# Mutating a nanobody against pRO-2.5

An arginine projects from the helical surface of pRO-2.5, a synthetic protein, at a site it shares with glutamates and patches of alanine. We follow a nanobody that is modelled against this site as a script mutates it. Everything said here about structures and binding comes from computation, not measurement.

Target sequence: GSEYEIRKALEELKASTAELKRATASLRASTEELKKNPSEDALVENNRLIVEHNAIIVENNRIIAAVLELIVRAIK

Starting nanobody: QVQLQESGGGLVQAGGSLRLSCAASGNISRYRETGWYRQAPGKEREFVASIDTFGITFYADSVKGRFTISRDNAKNTVYLQMNSLKPEDTAVYYCAVLGLYDTSTGTRKDYWGQGTQVTVSS

Here is the predicted structure of the unmutated complex.
């Protein structure tokens, strides 16, 4: 039923949010390393982590939208 | 391409210890997340522990204080030391390497092992 679908979607959101938190910590560490030891290699690595961080944000937003759609359908 | 091979699973009594190994065919230290997930029968795969490119470690609340993740860059291997094992730790444990987003292909390169069974008896 809709309660099961909503609960499953919330579990997905929790997992996605946890991954986003880990990705944020990694990006923060990369930025601190770049500040301490500027180099082309550190800059390239930092840019790679920014791109992945953005992709994780987009996926997290997709899941949020899916949860909201399920809730809207359930209250109609 | 990265290929992953898990080992070290098996049957152990509650309170016991196991050490899982994941040997990789490629350099895993450059990926954002290298770590372990597990899946018990009838349940969704869940995060267990990871280590990032900078050596920062993360743990699921259910294993914090009991499991330790580590990496040997020279051997291209990640380890999961599992202490104080409980029956609820019973699952197939998967090694995972989560890569950076590749803008040229529009895909994220993630690699998974085939899994190793861990069974904790009471």
């Amino acid at each position: 039923g809709s309660e099961y679908e909503i609960r499953k979607a919330l579990e997905e959101l929790k997992a996605s949010t946890a991954e986003l938190k880990r990705a944020t910590a990694s990006l923060r560490a990369s930025t601190e390393e770049l500040k301490k030891n500027p180099s082309e290699d550190a800059l390239v690595e930092n840019n790679r982590l920014i791109v992945e961080h953005n992709a994780i944000i987009v996926e997290n937003n997709r899941i949020i939208a899916a949860v909201l759609e399920l809730i809207v359908r359930a209250i109609k | 391409q990265v290929q992953l091979q898990e080992s070290g699973g098996g049957l152990v009594q509650a309170g016991g210890s196991l050490r899982l190994s994941c040997a990789a065919s490629g350099n895993i230290s450059r990926y954002r997340e290298t770590g372990w997930y597990r899946q018990a029968p009838g349940k969704e795969r869940e995060f267990v522990a990871s280590i990032d490119t900078f050596g920062i470690t993360f743990y699921a609340d259910s294993v914090k204080g009991r499991f330790t993740i580590s990496r040997d860059n020279a051997k291209n291997t990640v380890y999961l030391q599992m202490n104080s094992l409980k029956p609820e730790d019973t699952a197939v444990y998967y090694c995972a390497v989560l890569g950076l987003y590749d803008t040229s292909t529009g895909t994220r390169k993630d690699y998974w092992g085939q899994g190793t069974q861990v069974t904790v008896s009471s």

Residues are numbered sequentially along each chain, not by an antibody scheme. Target residues are always labelled as such, and all others belong to the binder.

At the start, that arginine, target R22, forms a salt bridge with E33 of CDR1 and touches F47 and F58. R32 bridges target E19 and E52, while CDR3 lies along target R48, V51, E52 and A55. Each candidate is made from, and compared with, the best design so far, called the working design.

## Candidate 1: R32H and Y101W

Our model suggests that R32H with Y101W hinders recognition of the target. R32 had paired with two target glutamates, and Y101 in CDR3 had rested on target E52 and A55. Histidine is shorter than arginine and mostly neutral, so it may lose those bridges, while tryptophan needs extra room. No reliable pose emerges to tell these effects apart, and both mutations are dropped.

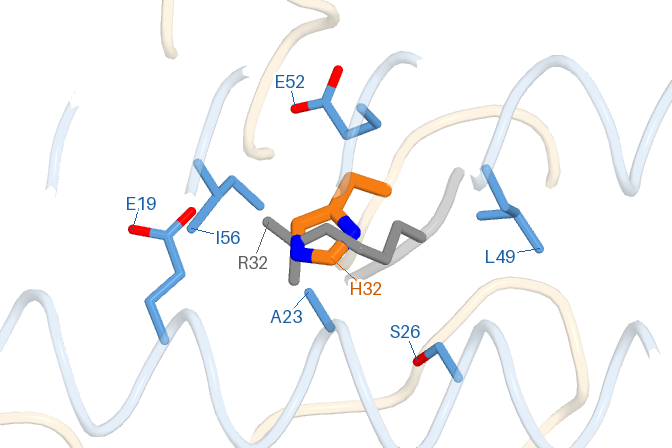
R32H near target E19 and E52, with the old side chain gray, the new one orange and target residues blue. Dashes in these pictures mark polar contacts in a single prediction; only those that persist from model to model count as bonds in the text.

## Candidate 2: G99S and L100F

The binder bearing G99S and L100F is predicted to stick less well than the working design. In CDR3, G99 had grazed target E52, while L100 had packed against target R48 and made a backbone hydrogen bond to target E52. The variant's placement is too uncertain to explain the loss, so the starting design stays.

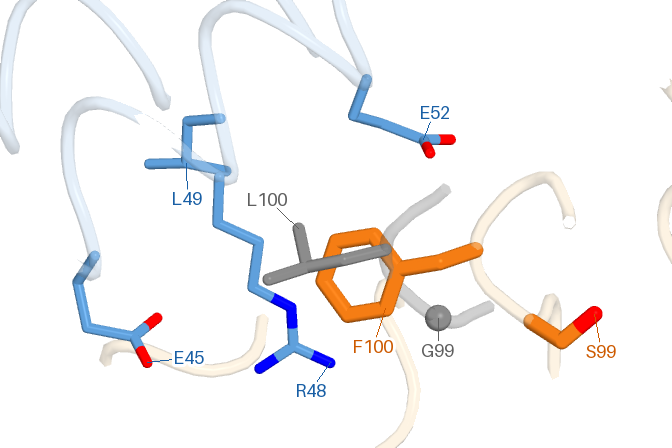
L100F and G99S beside target R48 and E52.

## Candidate 3: F54H and L100Y

With F54H and L100Y, the computed interface is likely better than the working design's. In CDR2, H54 keeps the contacts with target A29 and S30 but leaves target L49. Y100 still lies against target R48, without the backbone hydrogen bond. More polar rings may suit these charged surroundings, though no new contact accounts for the gain. Both mutations are carried forward.

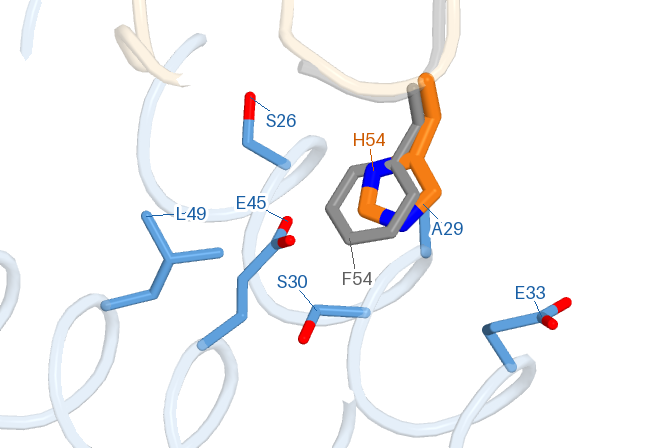
F54H among target A29, S30, E45 and L49.

## Candidate 4: L98N and K109Y

The L98N and K109Y variant is predicted to bind more tightly than the working design. Neither CDR3 position holds a steady target contact, before or after. Elsewhere, E33 gains packing on target R22 and I56 on target A25, while D52 loses its packing on target S26. The benefit may be indirect, perhaps through loop shape. Both mutations stay.

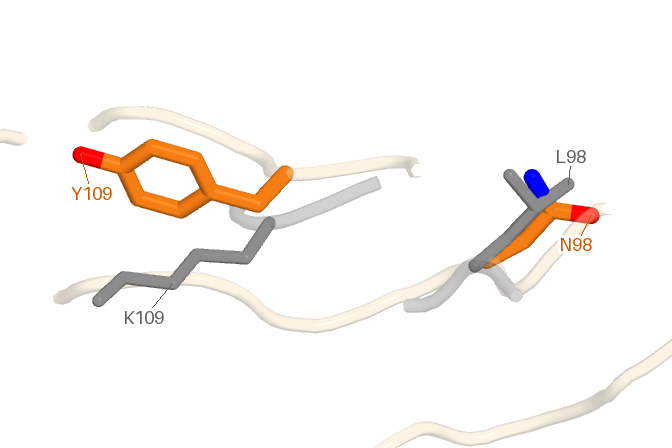
L98N and K109Y, with no target residue close enough to be drawn.

## Candidate 5: T53Y and F58Y

Modelling suggests that T53Y with F58Y impairs recognition. In CDR2, position 53 trades a hydrogen bond to target E45 for packing on target E45 and L49. Y58 keeps target R22 and A25 but loses target K21. The packing just gained by E33 and I56 also disappears, so the bulkier residues may unsettle their neighbours. Neither is kept.

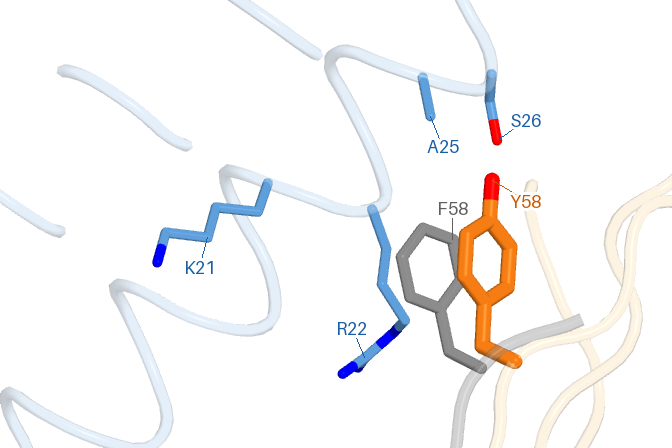
F58Y beside target K21, R22 and A25.

## Candidate 6: R30G and R32L

Bearing R30G and R32L, the binder is expected to stick far less well than the working design. G30 replaces a like-charge encounter with target R48 by a backbone hydrogen bond, which looks helpful. However, L32 retains only packing on target A23 and E52, giving up both salt bridges and its contacts with target S26 and L49. R108 picks up a bridge to target E52, apparently too little to compensate. The pair is discarded.

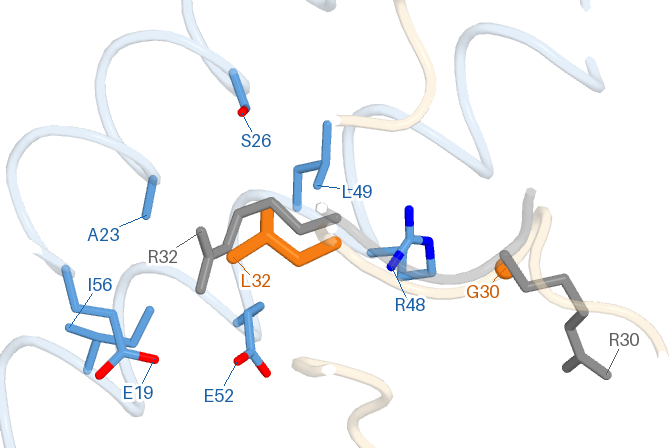
R32L and R30G near target E19, R48 and E52.

## Candidate 7: N98I and G99S

For N98I with G99S, the modelled interface is likely worse than the working design's. S99 gains a hydrogen bond to target E52, and I98 brushes target E19, where N98 had no steady contact. A hydrophobic side chain beside a carboxylate could be costly, but the contacts do not settle the cause. The working design stands.

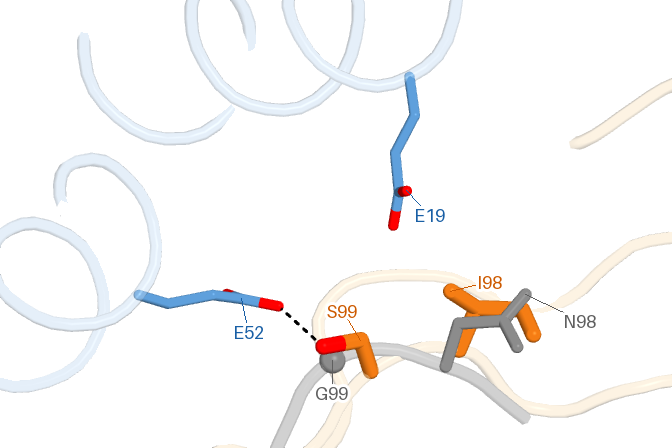
G99S and N98I near target E19 and E52.

## Candidate 8: E33K and H54F

The E33K and H54F variant is predicted to bind far less tightly than the working design, and it finds no dependable pose. H54F restores the starting residue beside target A29 and S30, one already compatible with a pose. Suspicion therefore falls on E33K, which replaces the salt-bridge partner of target R22 with a like charge. Both are rejected.

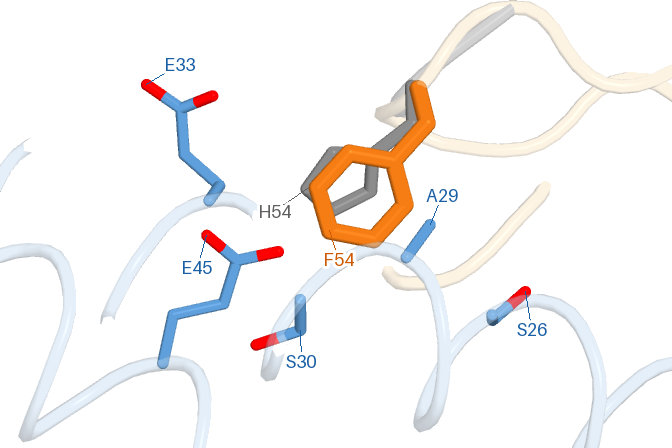
H54F near target A29 and S30, with the variant laid onto the earlier design's pose.

## Candidate 9: R32K and G99H

Our model indicates that R32K with G99H severely hinders recognition, leaving the binding mode unresolved. Lysine keeps the charge but lacks arginine's broad guanidinium group, which may be needed to span target E19 and E52. Histidine also adds a ring where glycine had only skimmed target E52. Either could be responsible, and neither is retained.

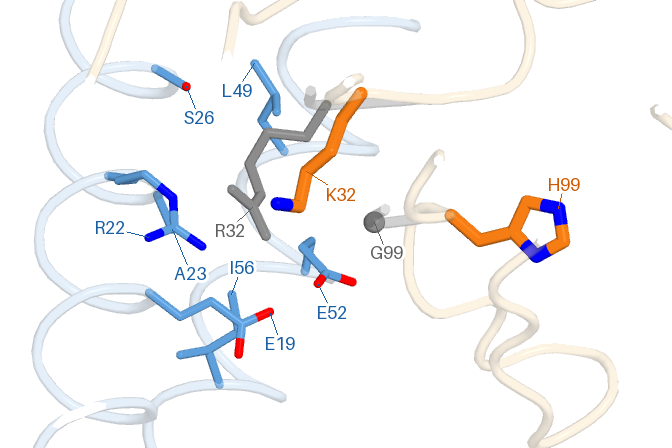
R32K and G99H near target E19 and E52.

## Candidate 10: G99S and S104Y

The binder carrying G99S and S104Y is predicted to stick better than the working design. S99 hydrogen-bonds to target E52 through both backbone and side chain, a natural fit for a small donor beside a carboxylate. Position 104, also in CDR3, has no steady contact either way. G99S appeared in candidates 2 and 7 without a gain, so its value may depend on the accompanying mutation. Both join the working design.

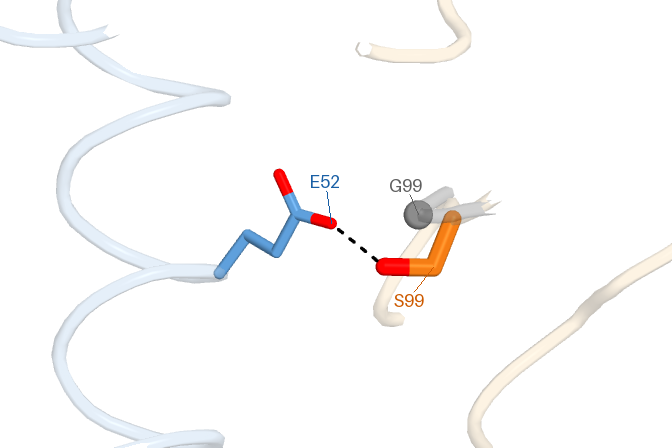
G99S beside target E52.

## Candidate 11: H54L and S99Y

With H54L and S99Y, the computed interface is likely far worse than the working design's. H54 has by now acquired a hydrogen bond to target E45, which leucine cannot make, although it packs on target A29 and S30. Y99 loses steady target contact altogether. The pose shifts, taking R32 off target A23 and S26 and bringing E33 near the like charge of target E19. Lost hydrogen bonds and added bulk may both contribute. The pair is dropped.

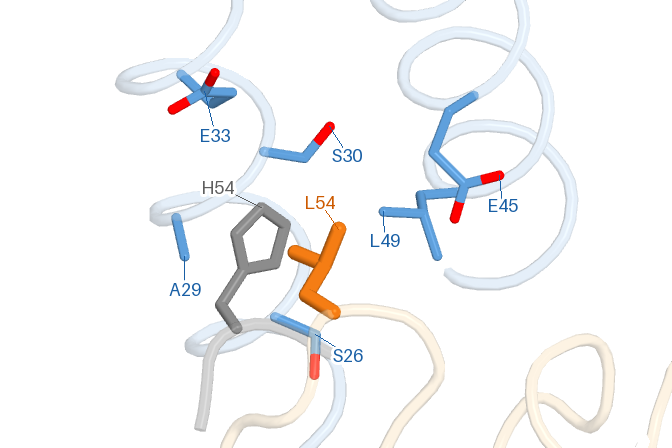
H54L among target A29, S30 and E45.

## Candidate 12: I56V and F58E

The I56V and F58E variant is expected to bind less tightly than the working design. The shorter V56 only grazes target A25 and A29, where isoleucine had packed on target A25. E58 touches only target R22, losing target K21 and A25, and forms no salt bridge despite its basic neighbours. S99 also loses its backbone hydrogen bond. This patch seems to prefer nonpolar coverage to an added charge, and neither mutation is kept.

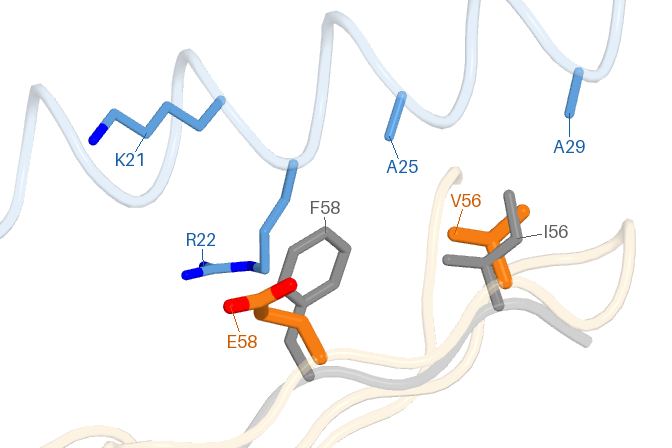
F58E and I56V near target K21, R22, A25 and A29.

## Candidate 13: R32W and H54S

Predictions suggest that R32W with H54S greatly impairs recognition, and the complex cannot be placed with confidence. Tryptophan offers bulk but no charge for target E19 and E52. Serine is probably too short to cover target A29 and reach target E45 as histidine does. Both are set aside.

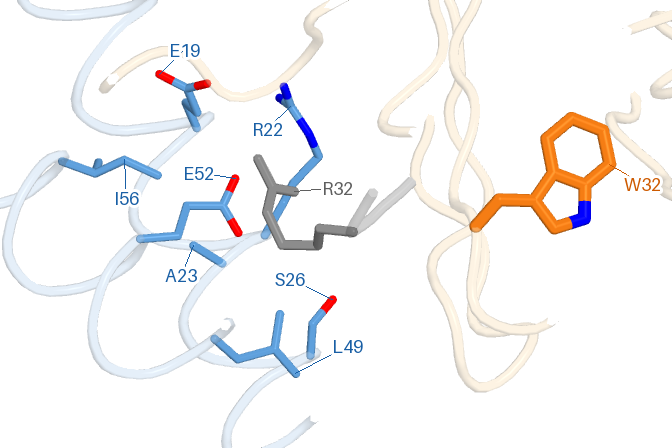
R32W near target E19 and E52, with the variant laid onto the earlier design's pose.

## Candidate 14: F58D and R108Y

With F58D and R108Y, the binder is predicted to stick far less well than the working design. Aspartate removes the ring that covers target K21, R22 and A25, and tyrosine cannot replace the CDR3 salt bridge to target E19. Without a trustworthy pose, the loss cannot be apportioned. The working design is unchanged.

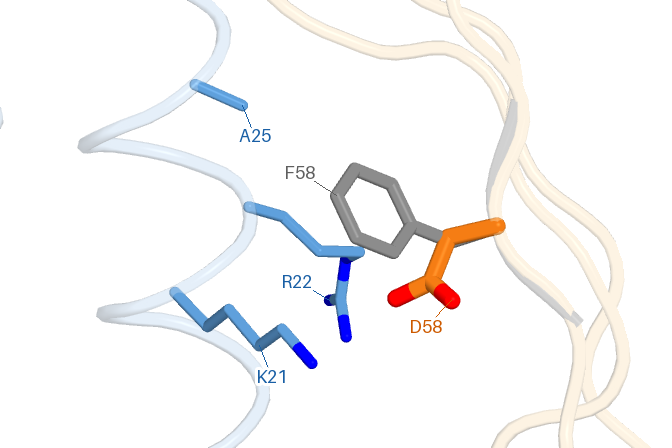
F58D near target K21, R22 and A25, with the variant laid onto the earlier design's pose.

## Candidate 15: S50T and S99F

For S50T with S99F, the modelled interface is likely far worse than the working design's. Position 50 in CDR2 just brushes target R22 in both versions. F99 exchanges serine's hydrogen bonds for packing on target E52 and target I56, while R32 loses its packing and salt bridge with target E52. The ring plausibly crowds the arginine away from its partner. Neither mutation survives.

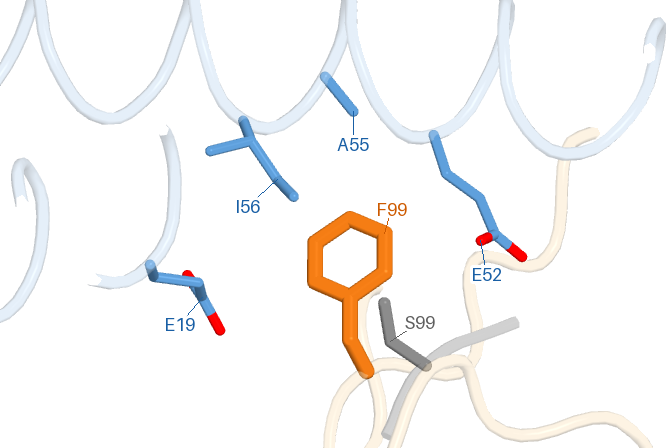
S99F beside target E52 and target I56.

## Candidate 16: R30L and R32E

The R30L and R32E variant is predicted to bind far less tightly than the working design, with no settled pose. R30 had been packing against target R48, which leucine might also do. R32E, however, puts a negative charge where target E19 and E52 had met a positive one, making repulsion the likelier explanation. Both are discarded.

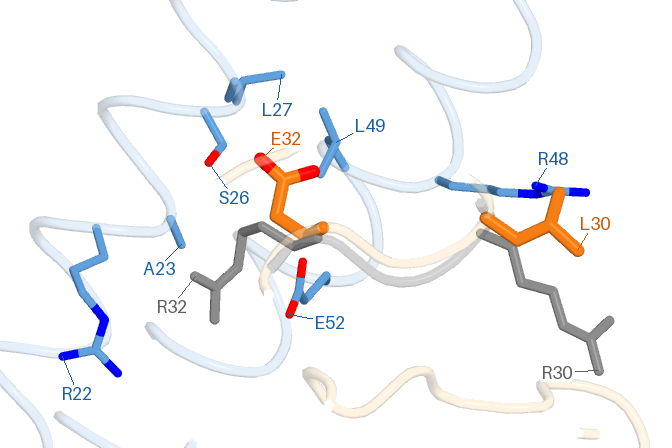
R32E and R30L near target R48 and E52, with the variant laid onto the earlier design's pose.

## Candidate 17: R30S and R32L

Our model suggests that R30S with R32L strongly hinders recognition, again without a clear pose. Serine shortens the side chain that lay against target R48, and leucine cannot form the bridges to target E19 and E52. The echo of candidate 6 points to R32L, although it is never tested alone. Neither is adopted.

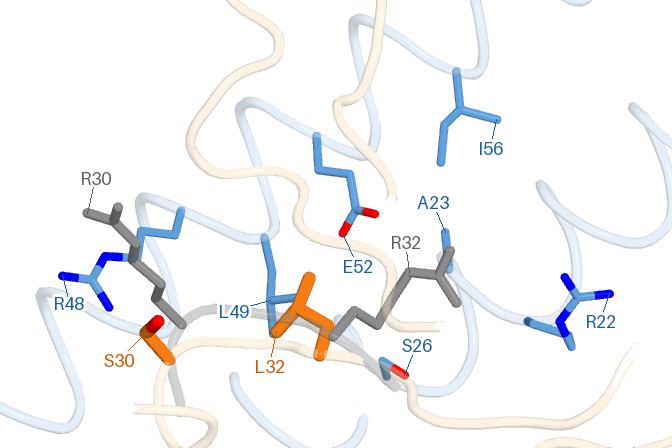
R32L and R30S near target R48 and E52, with the variant laid onto the earlier design's pose.

## What the predictions favor

Candidate 10 is the best design overall, carrying F54H, L98N, G99S, L100Y, S104Y and K109Y. It is predicted to bind far better than the starting nanobody, and its modelled interface is confident.

Final sequence: QVQLQESGGGLVQAGGSLRLSCAASGNISRYRETGWYRQAPGKEREFVASIDTHGITFYADSVKGRFTISRDNAKNTVYLQMNSLKPEDTAVYYCAVNSYYDTYTGTRYDYWGQGTQVTVSS

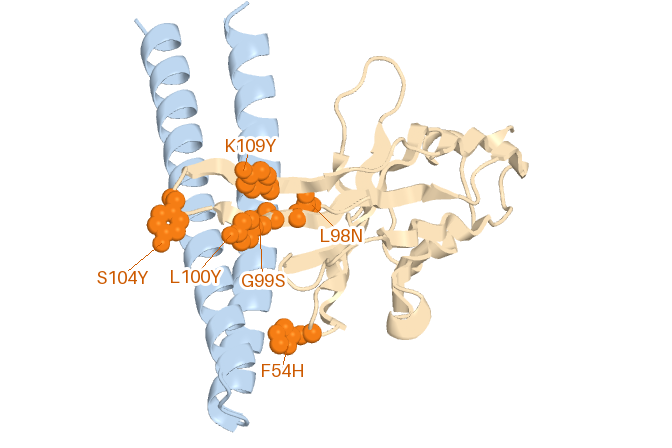
The whole final complex, with the target pale blue, the binder pale orange and side chains that differ from the start as orange spheres.

Because mutations came in pairs, preferences at single positions remain inferences. The predictions favor complementary charges at the core: R32 bridging target E19 and E52, R108 supporting it at target E19, and E33 pairing with target R22. Every candidate that replaces one of these fares worse, even with lysine at position 32.

Around this core, they favor a small hydrogen-bond donor at position 99 for target E52, and histidine at position 54 for target A29 and E45. Nonpolar F47, I56 and F58 cover the patch around target R22 and A25, D52 hydrogen-bonds to target S26, and Y101 and T103 rest on target V51.

The changes to avoid are charge reversals at positions 32 and 33, rings at position 99, and acidic replacements for F58.